Nanobody design against a ShKT domain-containing protein

The target was a ShKT domain-containing protein from Rhabditida, an order of nematodes; the sequence used may be just one domain of it.

Target sequence: MAFSSRNKPIIYIAVLPCCRDRFGQFACQALRKSQPATFEKRCLSDHDFHTIDCCMECRSYIENNKIDPDNARSLFKAPQVCKDKRSIFFCRKFKTNGIGKFSCADAQFAIRVCRASCGYCSDLIYGVEKVAPPCQ

The binder was a nanobody (VHH) of 120 residues.

Starting sequence: QVQLVETGGGLVQAGGSLRLSCAASGNILSDDLLGWFRQAPGKQRELVAAIIDEDFIHYADSVKGRFTISRDNTKGSVYLQMNSLKPEDTAVYYCAALPDSDSRPARWYWGRGTQVTVSS

Folding the sequences together gives this model.
């Protein structure tokens, strides 16, 4: 969570979101079964798919198939194209004062809408050892 | 530059349903944030539901599972389907929009509100 001093810029430290299947467990399993090669490729190279959309299913697939971490190296650093989907003026509104899930504190919003403004373009939040816990 | 007009409020018995509609006009984009807020007598205005698109919807905990927000970009409308209404849902409901701009800070626009009254 961000904090501030009146005379210094606000420093917001992003953390990886807890792991869940945004598409739903059933939908993620169906994607894996119907298109297994495409599913694996997305789990290893698509930040949003791996982190948000089918996080639990991708993690289980990688563990069960003993996938070499080198095959997922792109996920351990910020994406090459990393920017806000909305304007800086829109995203500034949600850096410290959001409404519900529309906030940099919500990783789905941060990653998909205001990625740069919320600090998700820094390599510091990615890494092999940074394994987000399952969502409760 | 944005005008919001709510309709669909009224009196309903507990357990009933209402559908609120909001016609939005002016400089509204298909991915601008739209929402519904409510204000009960003696209370602060609170967020009920907000939407950017079908993948980005937020509900207040008190209405989750009972209310559904949706939008129709071809009509410029946002809707709130309210099911299983409770007396605690009694309030003036406001449509709200937060349009994006490359040149100016984002600012909320508000409708005039529509009264929803849920009787026991």
């Amino acid at each position: 969570m961000a904090f501030s001093s009146r005379n210094k810029p606000i420093i917001y430290i992003a953390v990886l979101p807890c792991c869940r299947d945004r598409f739903g467990q059933f939908a993620c399993q169906a994607l894996r079964k119907s298109q297994p090669a495409t599913f694996e490729k997305r789990c290893l190279s698509d930040h949003d798919f791996h982190t948000i959309d089918c996080c639990m299913e991708c993690r289980s697939y990688i563990e069960n198939n003993k996938i070499d971490p080198d095959n997922a190296r792109s996920l351990f650093k910020a994406p090459q194209v990393c920017k806000d989907k909305r304007s800086i003026f829109f995203c500034r509104k949600f850096k410290t004062n959001g409404i519900g899930k529309f906030s940099c504190a919500d990783a789905q919003f941060a990653i998909r809408v205001c990625r740069a403004s919320c600090g998700y373009c820094s390599d510091l939040i990615y890494g092999v050892e940074k394994v987000a816990p399952p969502c409760q | 530059q944005v005008q919001l007009v709510e309709t669909g409020g009224g009196l309903v018995q507990a357990g009933g349903s209402l559908r609120l509609s909001c016609a939005a006009s002016g400089n509204i984009l298909s991915d601008d944030l739209l929402g519904w807020f409510r204000q009960a007598p003696g209370k602060q205005r609170e967020l009920v539901a907000a939407i950017i698109d079908e993948d980005f919807i937020h509900y207040a905990d008190s209405v989750k599972g009972r209310f559904t927000i949706s939008r129709d970009n071809t009509k410029g409308s946002v809707y709130l389907q309210m099911n299983s209404l409770k007396p605690e849902d009694t309030a003036v409901y406001y449509c709200a929009a937060l349009p994006d701009s490359d040149s100016r800070p984002a600012r909320w626009y508000w409708g005039r509100g529509t009264q929803v009254t849920v009787s026991s």

Numbering runs sequentially along each chain, with no antibody scheme. The site combined helical target residues (F89, F90, K93, F94, Q108, F109, R112, V113) with loop residues (R22, K85, R86, S87, I99, G100, K101, F102), giving a surface rich in aromatic rings and positive charge. Below, target residues are always labelled as such; all others belong to the binder.

All structures and binding effects here were computed, not measured. Each mutant was built on, and compared with, the best design so far, called the baseline.

1. Per the model, F56W probably lowered affinity. F56, in CDR2, had packed against target F102, Q108, F109, R112 and V113. The tryptophan mutant could not be placed reliably, so its contacts were unknown. A double ring may have been too bulky for these close surroundings. The starting design remained the baseline.

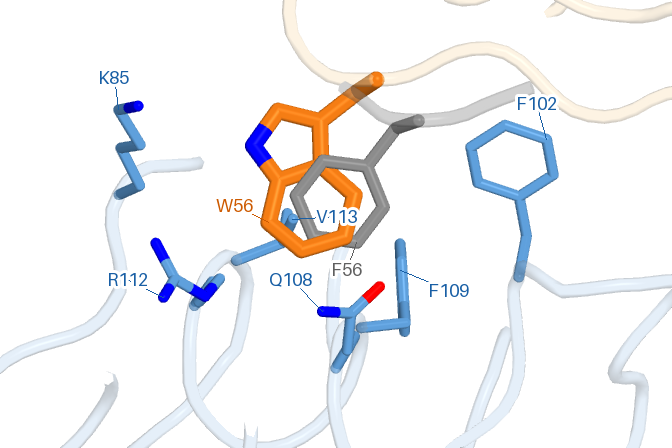
F56W near target F102, Q108, F109, R112 and V113, with the old side chain gray, the new one orange and target residues blue. These views use one predicted model apiece and draw its polar contacts as dashes; the text follows the consensus of the predictions, so the two can differ.

2. H58Y+D100Y+A106L yielded a binder predicted to be looser. H58, in CDR2, had lain against target G100, K101 and F102 and hydrogen-bonded to the target K101 backbone. In CDR3, D100 had formed a salt bridge with target R86 and hydrogen bonds with target S87, while A106 had contacted target K93. The mutant had no dependable pose, and the loss could not be assigned among the three enlarged side chains. None was kept.

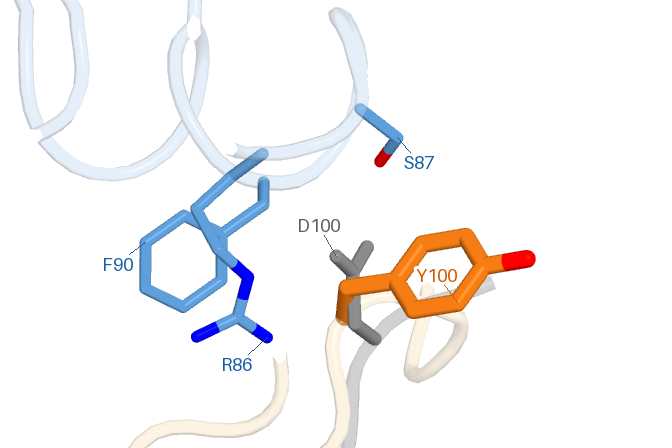
D100Y beside target R86, S87 and F90.

3. Here is what F56L+D100Y did in the prediction: it lowered affinity. Position 56 lost its aromatic ring, and position 100 lost the carboxylate that had paired with target R86. The new contacts were unresolved. D100Y had now appeared in two poorer mutants, which made it suspect without isolating it. The baseline stood.

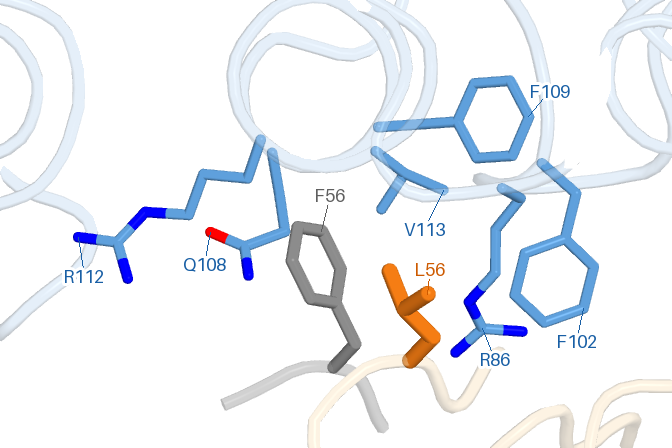
F56L amid target F102, Q108, F109, R112 and V113.

4. S103V was expected to leave binding about as it was. S103, in CDR3, had only grazed target F89, so there was probably little to lose by replacing its hydroxyl. The model gave no firm placement for the valine mutant, which was set aside.

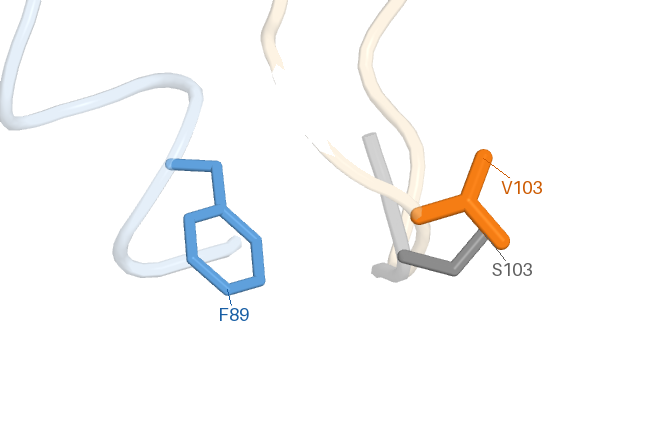
S103V next to target F89.

5. Per the model, F56L probably boosted affinity by a large margin. Leucine retained the packing on target F102, Q108, F109 and R112 but not on target V113. Nearby, I52 reached target F109, D53 took over the salt bridge to target R112 from D55, and D31 gained one to target K85. A smaller, branched side chain may have let CDR2 settle more favorably. The result also pointed to D100Y as the liability in mutant 3. This mutant became the baseline.

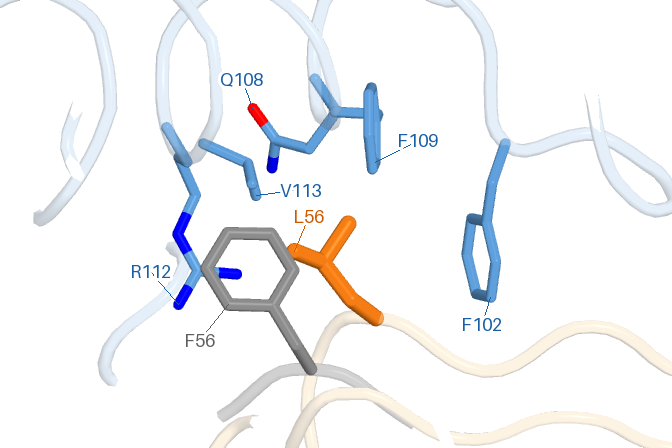
F56L with target F102, Q108, F109, R112 and V113.

6. L33Y yielded a far looser binder in the prediction. At this CDR1 position, both leucine and tyrosine packed on target F94 and F102. However, framework L47 lost target I99, D31 lost target K85, and D53 switched from target R112 to target K85 as D55 regained target R112. The larger, more polar ring plausibly displaced its neighbors without finding a new partner. L33 stayed.

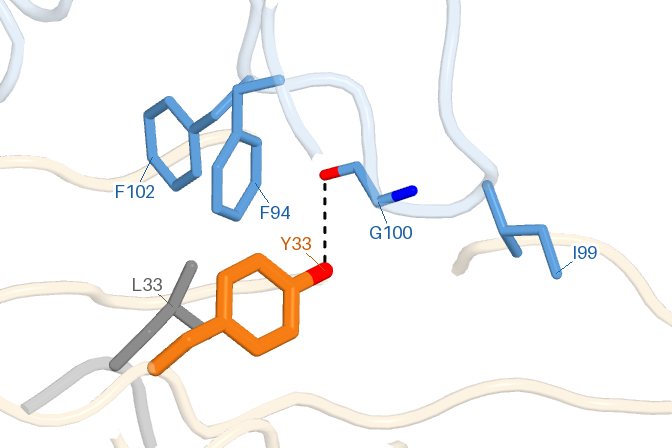
L33Y near target F94, I99, G100 and F102.

7. Here is what S103W did: it kept predicted affinity roughly unchanged. Like serine, tryptophan merely brushed target F89. Even a large aromatic found no useful packing, suggesting that this position lay at the rim of the interface. It was not adopted.

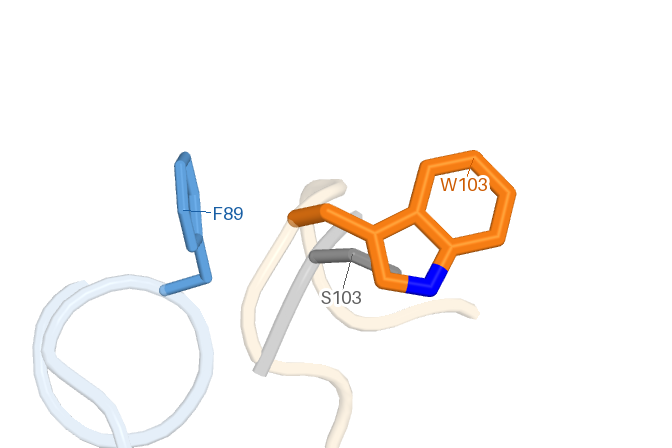
S103W alongside target F89.

8. L33I+S101F was expected to leave binding essentially as it was. I33 added target F90 to the contacts with target F94 and F102. In CDR3, S101 had hydrogen-bonded through its backbone to target S87, whereas F101 made no lasting contact. L56 also lost its packing on target R112, and H58 on target K101 and F102. Gains and losses may have cancelled, and the baseline was unchanged.

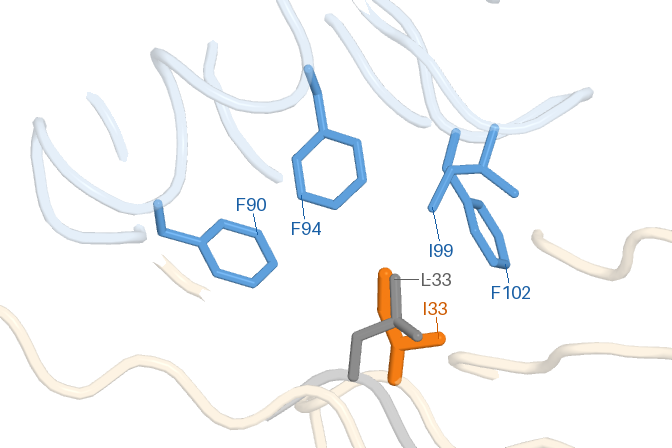
L33I among target F90, F94, I99 and F102.

9. Per the model, D31E+L56K+I57V probably lowered affinity sharply. D31 had formed salt bridges with target K85 and R86, L56 had occupied its largely hydrophobic patch, and I57 had scarcely met target K101 and F102. No trustworthy pose emerged. Placing a lysine among aromatic rings and beside target R112 was a plausible cause, but the mutations were not separated. All were discarded.

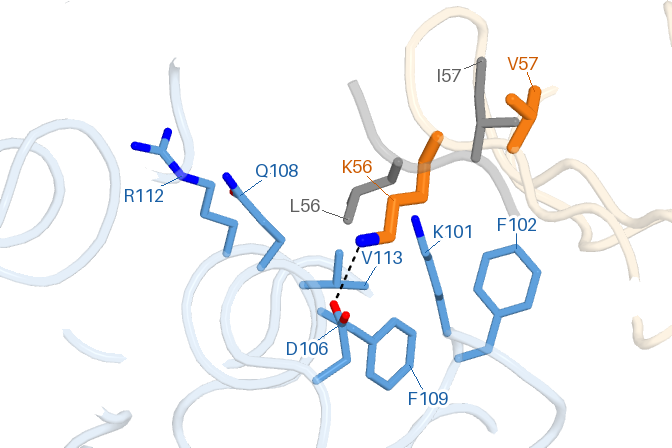
L56K+I57V near target K101, F102, Q108, F109 and R112.

10. D53N yielded a binder predicted to be much looser. D53, in CDR2, had formed a salt bridge with target R112. Asparagine has nearly the same shape but no charge, so although the mutant's pose was uncertain, the comparison suggested that the negative charge itself mattered. D53 was retained.

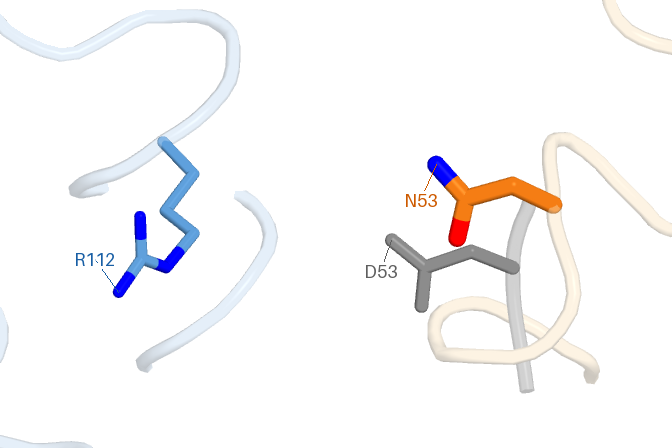
D53N by target R112.

11. Here is what D100S did in the model: it lowered affinity greatly. In this baseline, D100 had packed on target R86, S87 and F90 and hydrogen-bonded to target S87, including its backbone. The serine mutant's contacts could not be established. With both serine and tyrosine faring poorly, aspartate's compact carboxylate seemed well matched to this polar, positive spot. D100 stayed.

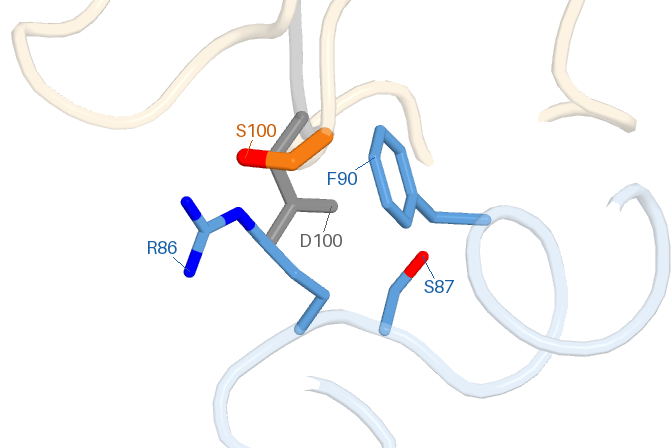
D100S facing target R86, S87 and F90.

12. D32N+D53N+D100E was expected to weaken binding severely. It neutralized D32 in CDR1 and D53, the salt-bridge partners of target R86 and R112 respectively, and lengthened the acid beside target S87. The complex was not modelled with confidence. Since D53N alone had caused a large predicted loss, little could be learned about the other two mutations. The baseline held.

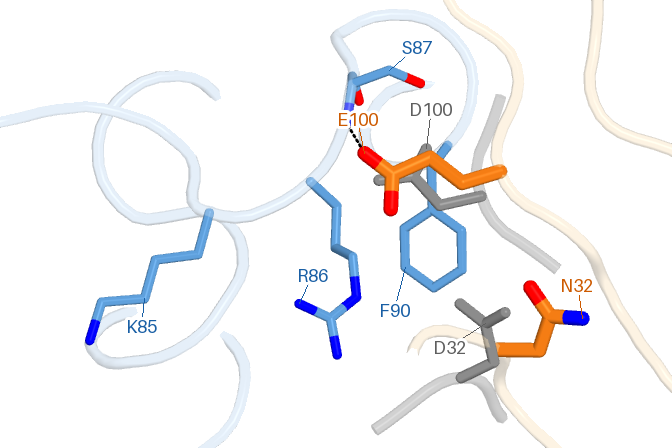
D32N+D100E near target K85, R86, S87 and F90.

13. Per the model, D55E probably lowered affinity. D55, in CDR2, had rested against target R22; glutamate lost that contact and only skimmed target Q108 and R112. Charge was conserved, so the extra methylene may have positioned the carboxylate less well. The mutation was dropped.

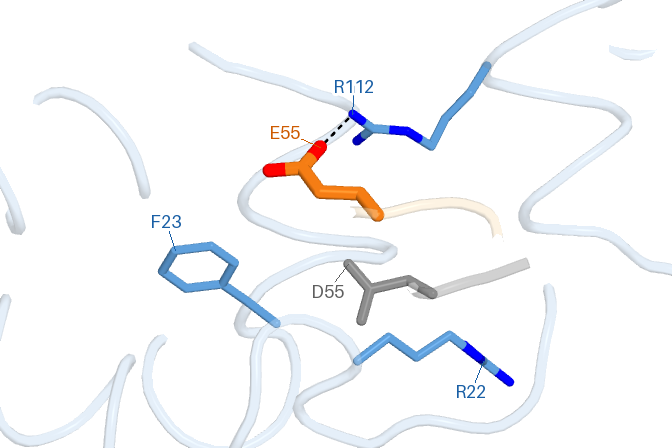
D55E near target R22, F23 and R112.

14. D31K+S103V yielded a tighter predicted binder. K31 gave up the salt bridges with target K85 and R86, but kept the backbone hydrogen bond to target R86 and packed against that residue. V103 still only grazed target F89. Elsewhere, D53 gained a salt bridge with target R86, D55 regained target R112 and L33 reached target F90, while L56 lost target Q108 and D100 lost its packing on target S87. A lysine was surprising on so positive a surface; perhaps removing D31 freed target R86 for D53. The earlier neutrality of S103V hinted that D31K mattered more, though it was never tested alone. Both entered the baseline.

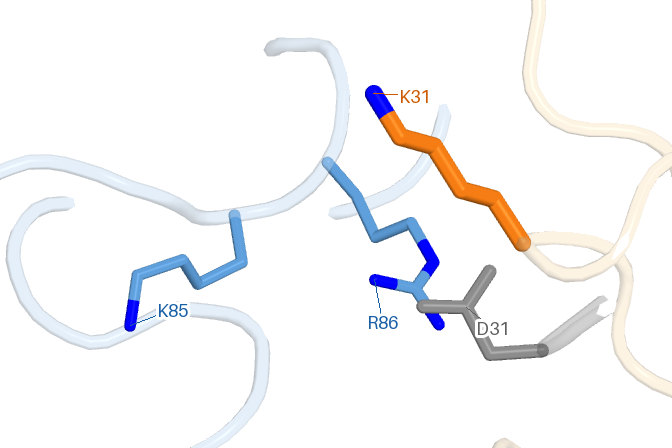
D31K beside target K85 and R86.

15. Here is what L56M did: it lowered predicted affinity. L56 had packed on target F102 and F109; methionine kept these and added target R112, so the contacts did not explain the loss. Leucine's branched, less flexible shape may simply have fitted better. L56 was kept.

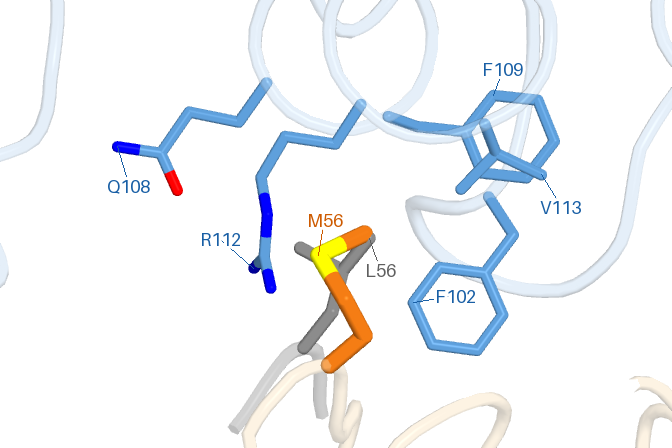
L56M with target F102, Q108, F109, R112 and V113.

16. K31D+I52L+D55E was expected to weaken binding. D31 contacted target R86 just as lysine had, without recovering its former salt bridges. In CDR2, L52 kept target F102 but exchanged target F109 for V113, and E55 maintained salt bridges with target R22 and R112. L56 regained target Q108, but D53 lost its bridge to target R86 and I57 its backbone hydrogen bond to target K101. The change at D53 fitted the idea that acids at 31 and 53 competed, although D55E had already fared poorly alone and blame could not be apportioned. Nothing was carried forward.

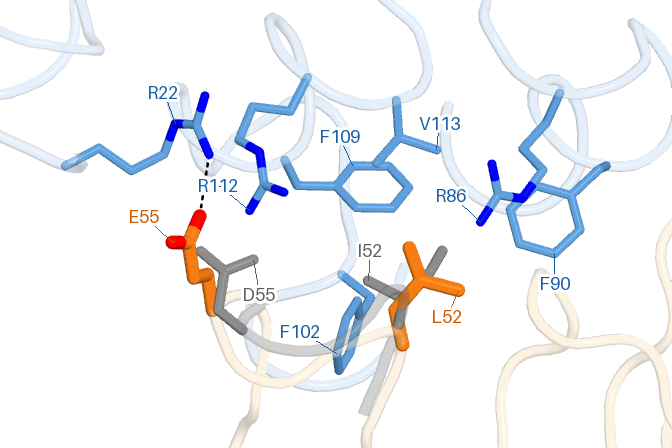
I52L+D55E near target R22, F102, F109, R112 and V113.

17. Per the model, D32A+I51V+A106P probably boosted affinity. By this stage D32 had no stable target contact, nor did alanine, and position 51 in CDR2 only brushed target F102 either way. A106 had lightly touched target F89, F90 and K93, whereas proline packed on target F90 and K93. L33 traded target F90 for I99, L56 traded target F109 for Q108, and D100 again packed on target S87. Proline may have added hydrophobic surface and stiffened CDR3, but its effect was not isolated. All three mutations were kept.

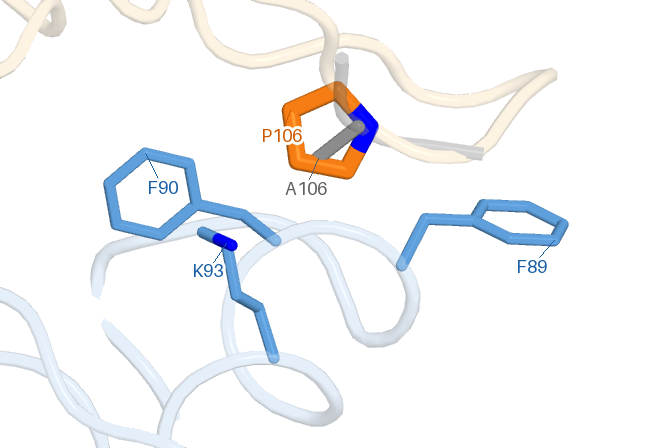
A106P against target F89, F90 and K93.

Mutant 17 was the best design overall. It carried D31K+D32A+I51V+F56L+S103V+A106P, had a confidently modelled interface, and was predicted to bind far better than the starting design.

Final sequence: QVQLVETGGGLVQAGGSLRLSCAASGNILSKALLGWFRQAPGKQRELVAAVIDEDLIHYADSVKGRFTISRDNTKGSVYLQMNSLKPEDTAVYYCAALPDSDVRPPRWYWGRGTQVTVSS

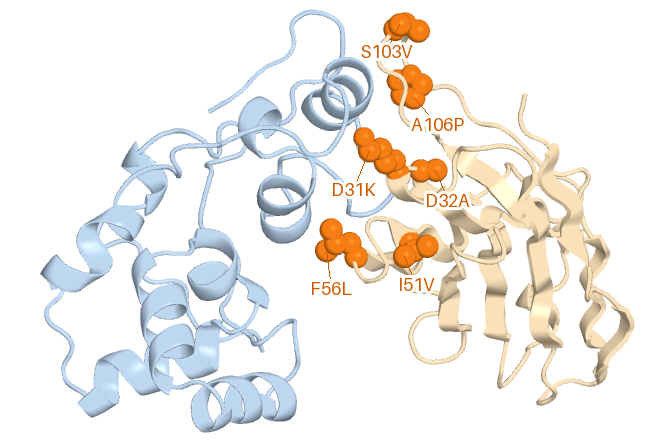
The final complex, with the target pale blue, the binder pale orange and side chains that differ from the start as orange spheres.

For this target, the predictions favored modestly sized hydrophobic side chains on the aromatic surface: leucine at 56 by target F102, Q108 and R112, isoleucine at 52 by target F90, F102 and F109, and leucine or perhaps isoleucine at 33 by target F94 and F102. L98 and P106 covered target F90 and K93, L47 and W108 met target I99, and H58 bonded to the target K101 backbone, though none of these was tested alone.

They also favored well-placed aspartates: D53 for target K85, R86 and R112, D55 for target R22 and R112, and D100 for target S87. Not every acid was needed, since the best design had lysine at 31 and alanine at 32, and position 103 seemed largely indifferent. The changes to avoid, by these predictions, were aromatics or methionine at 56 (and probably lysine), tyrosine at 33, loss of the aspartate at 53 or 100, and a longer acid at 55.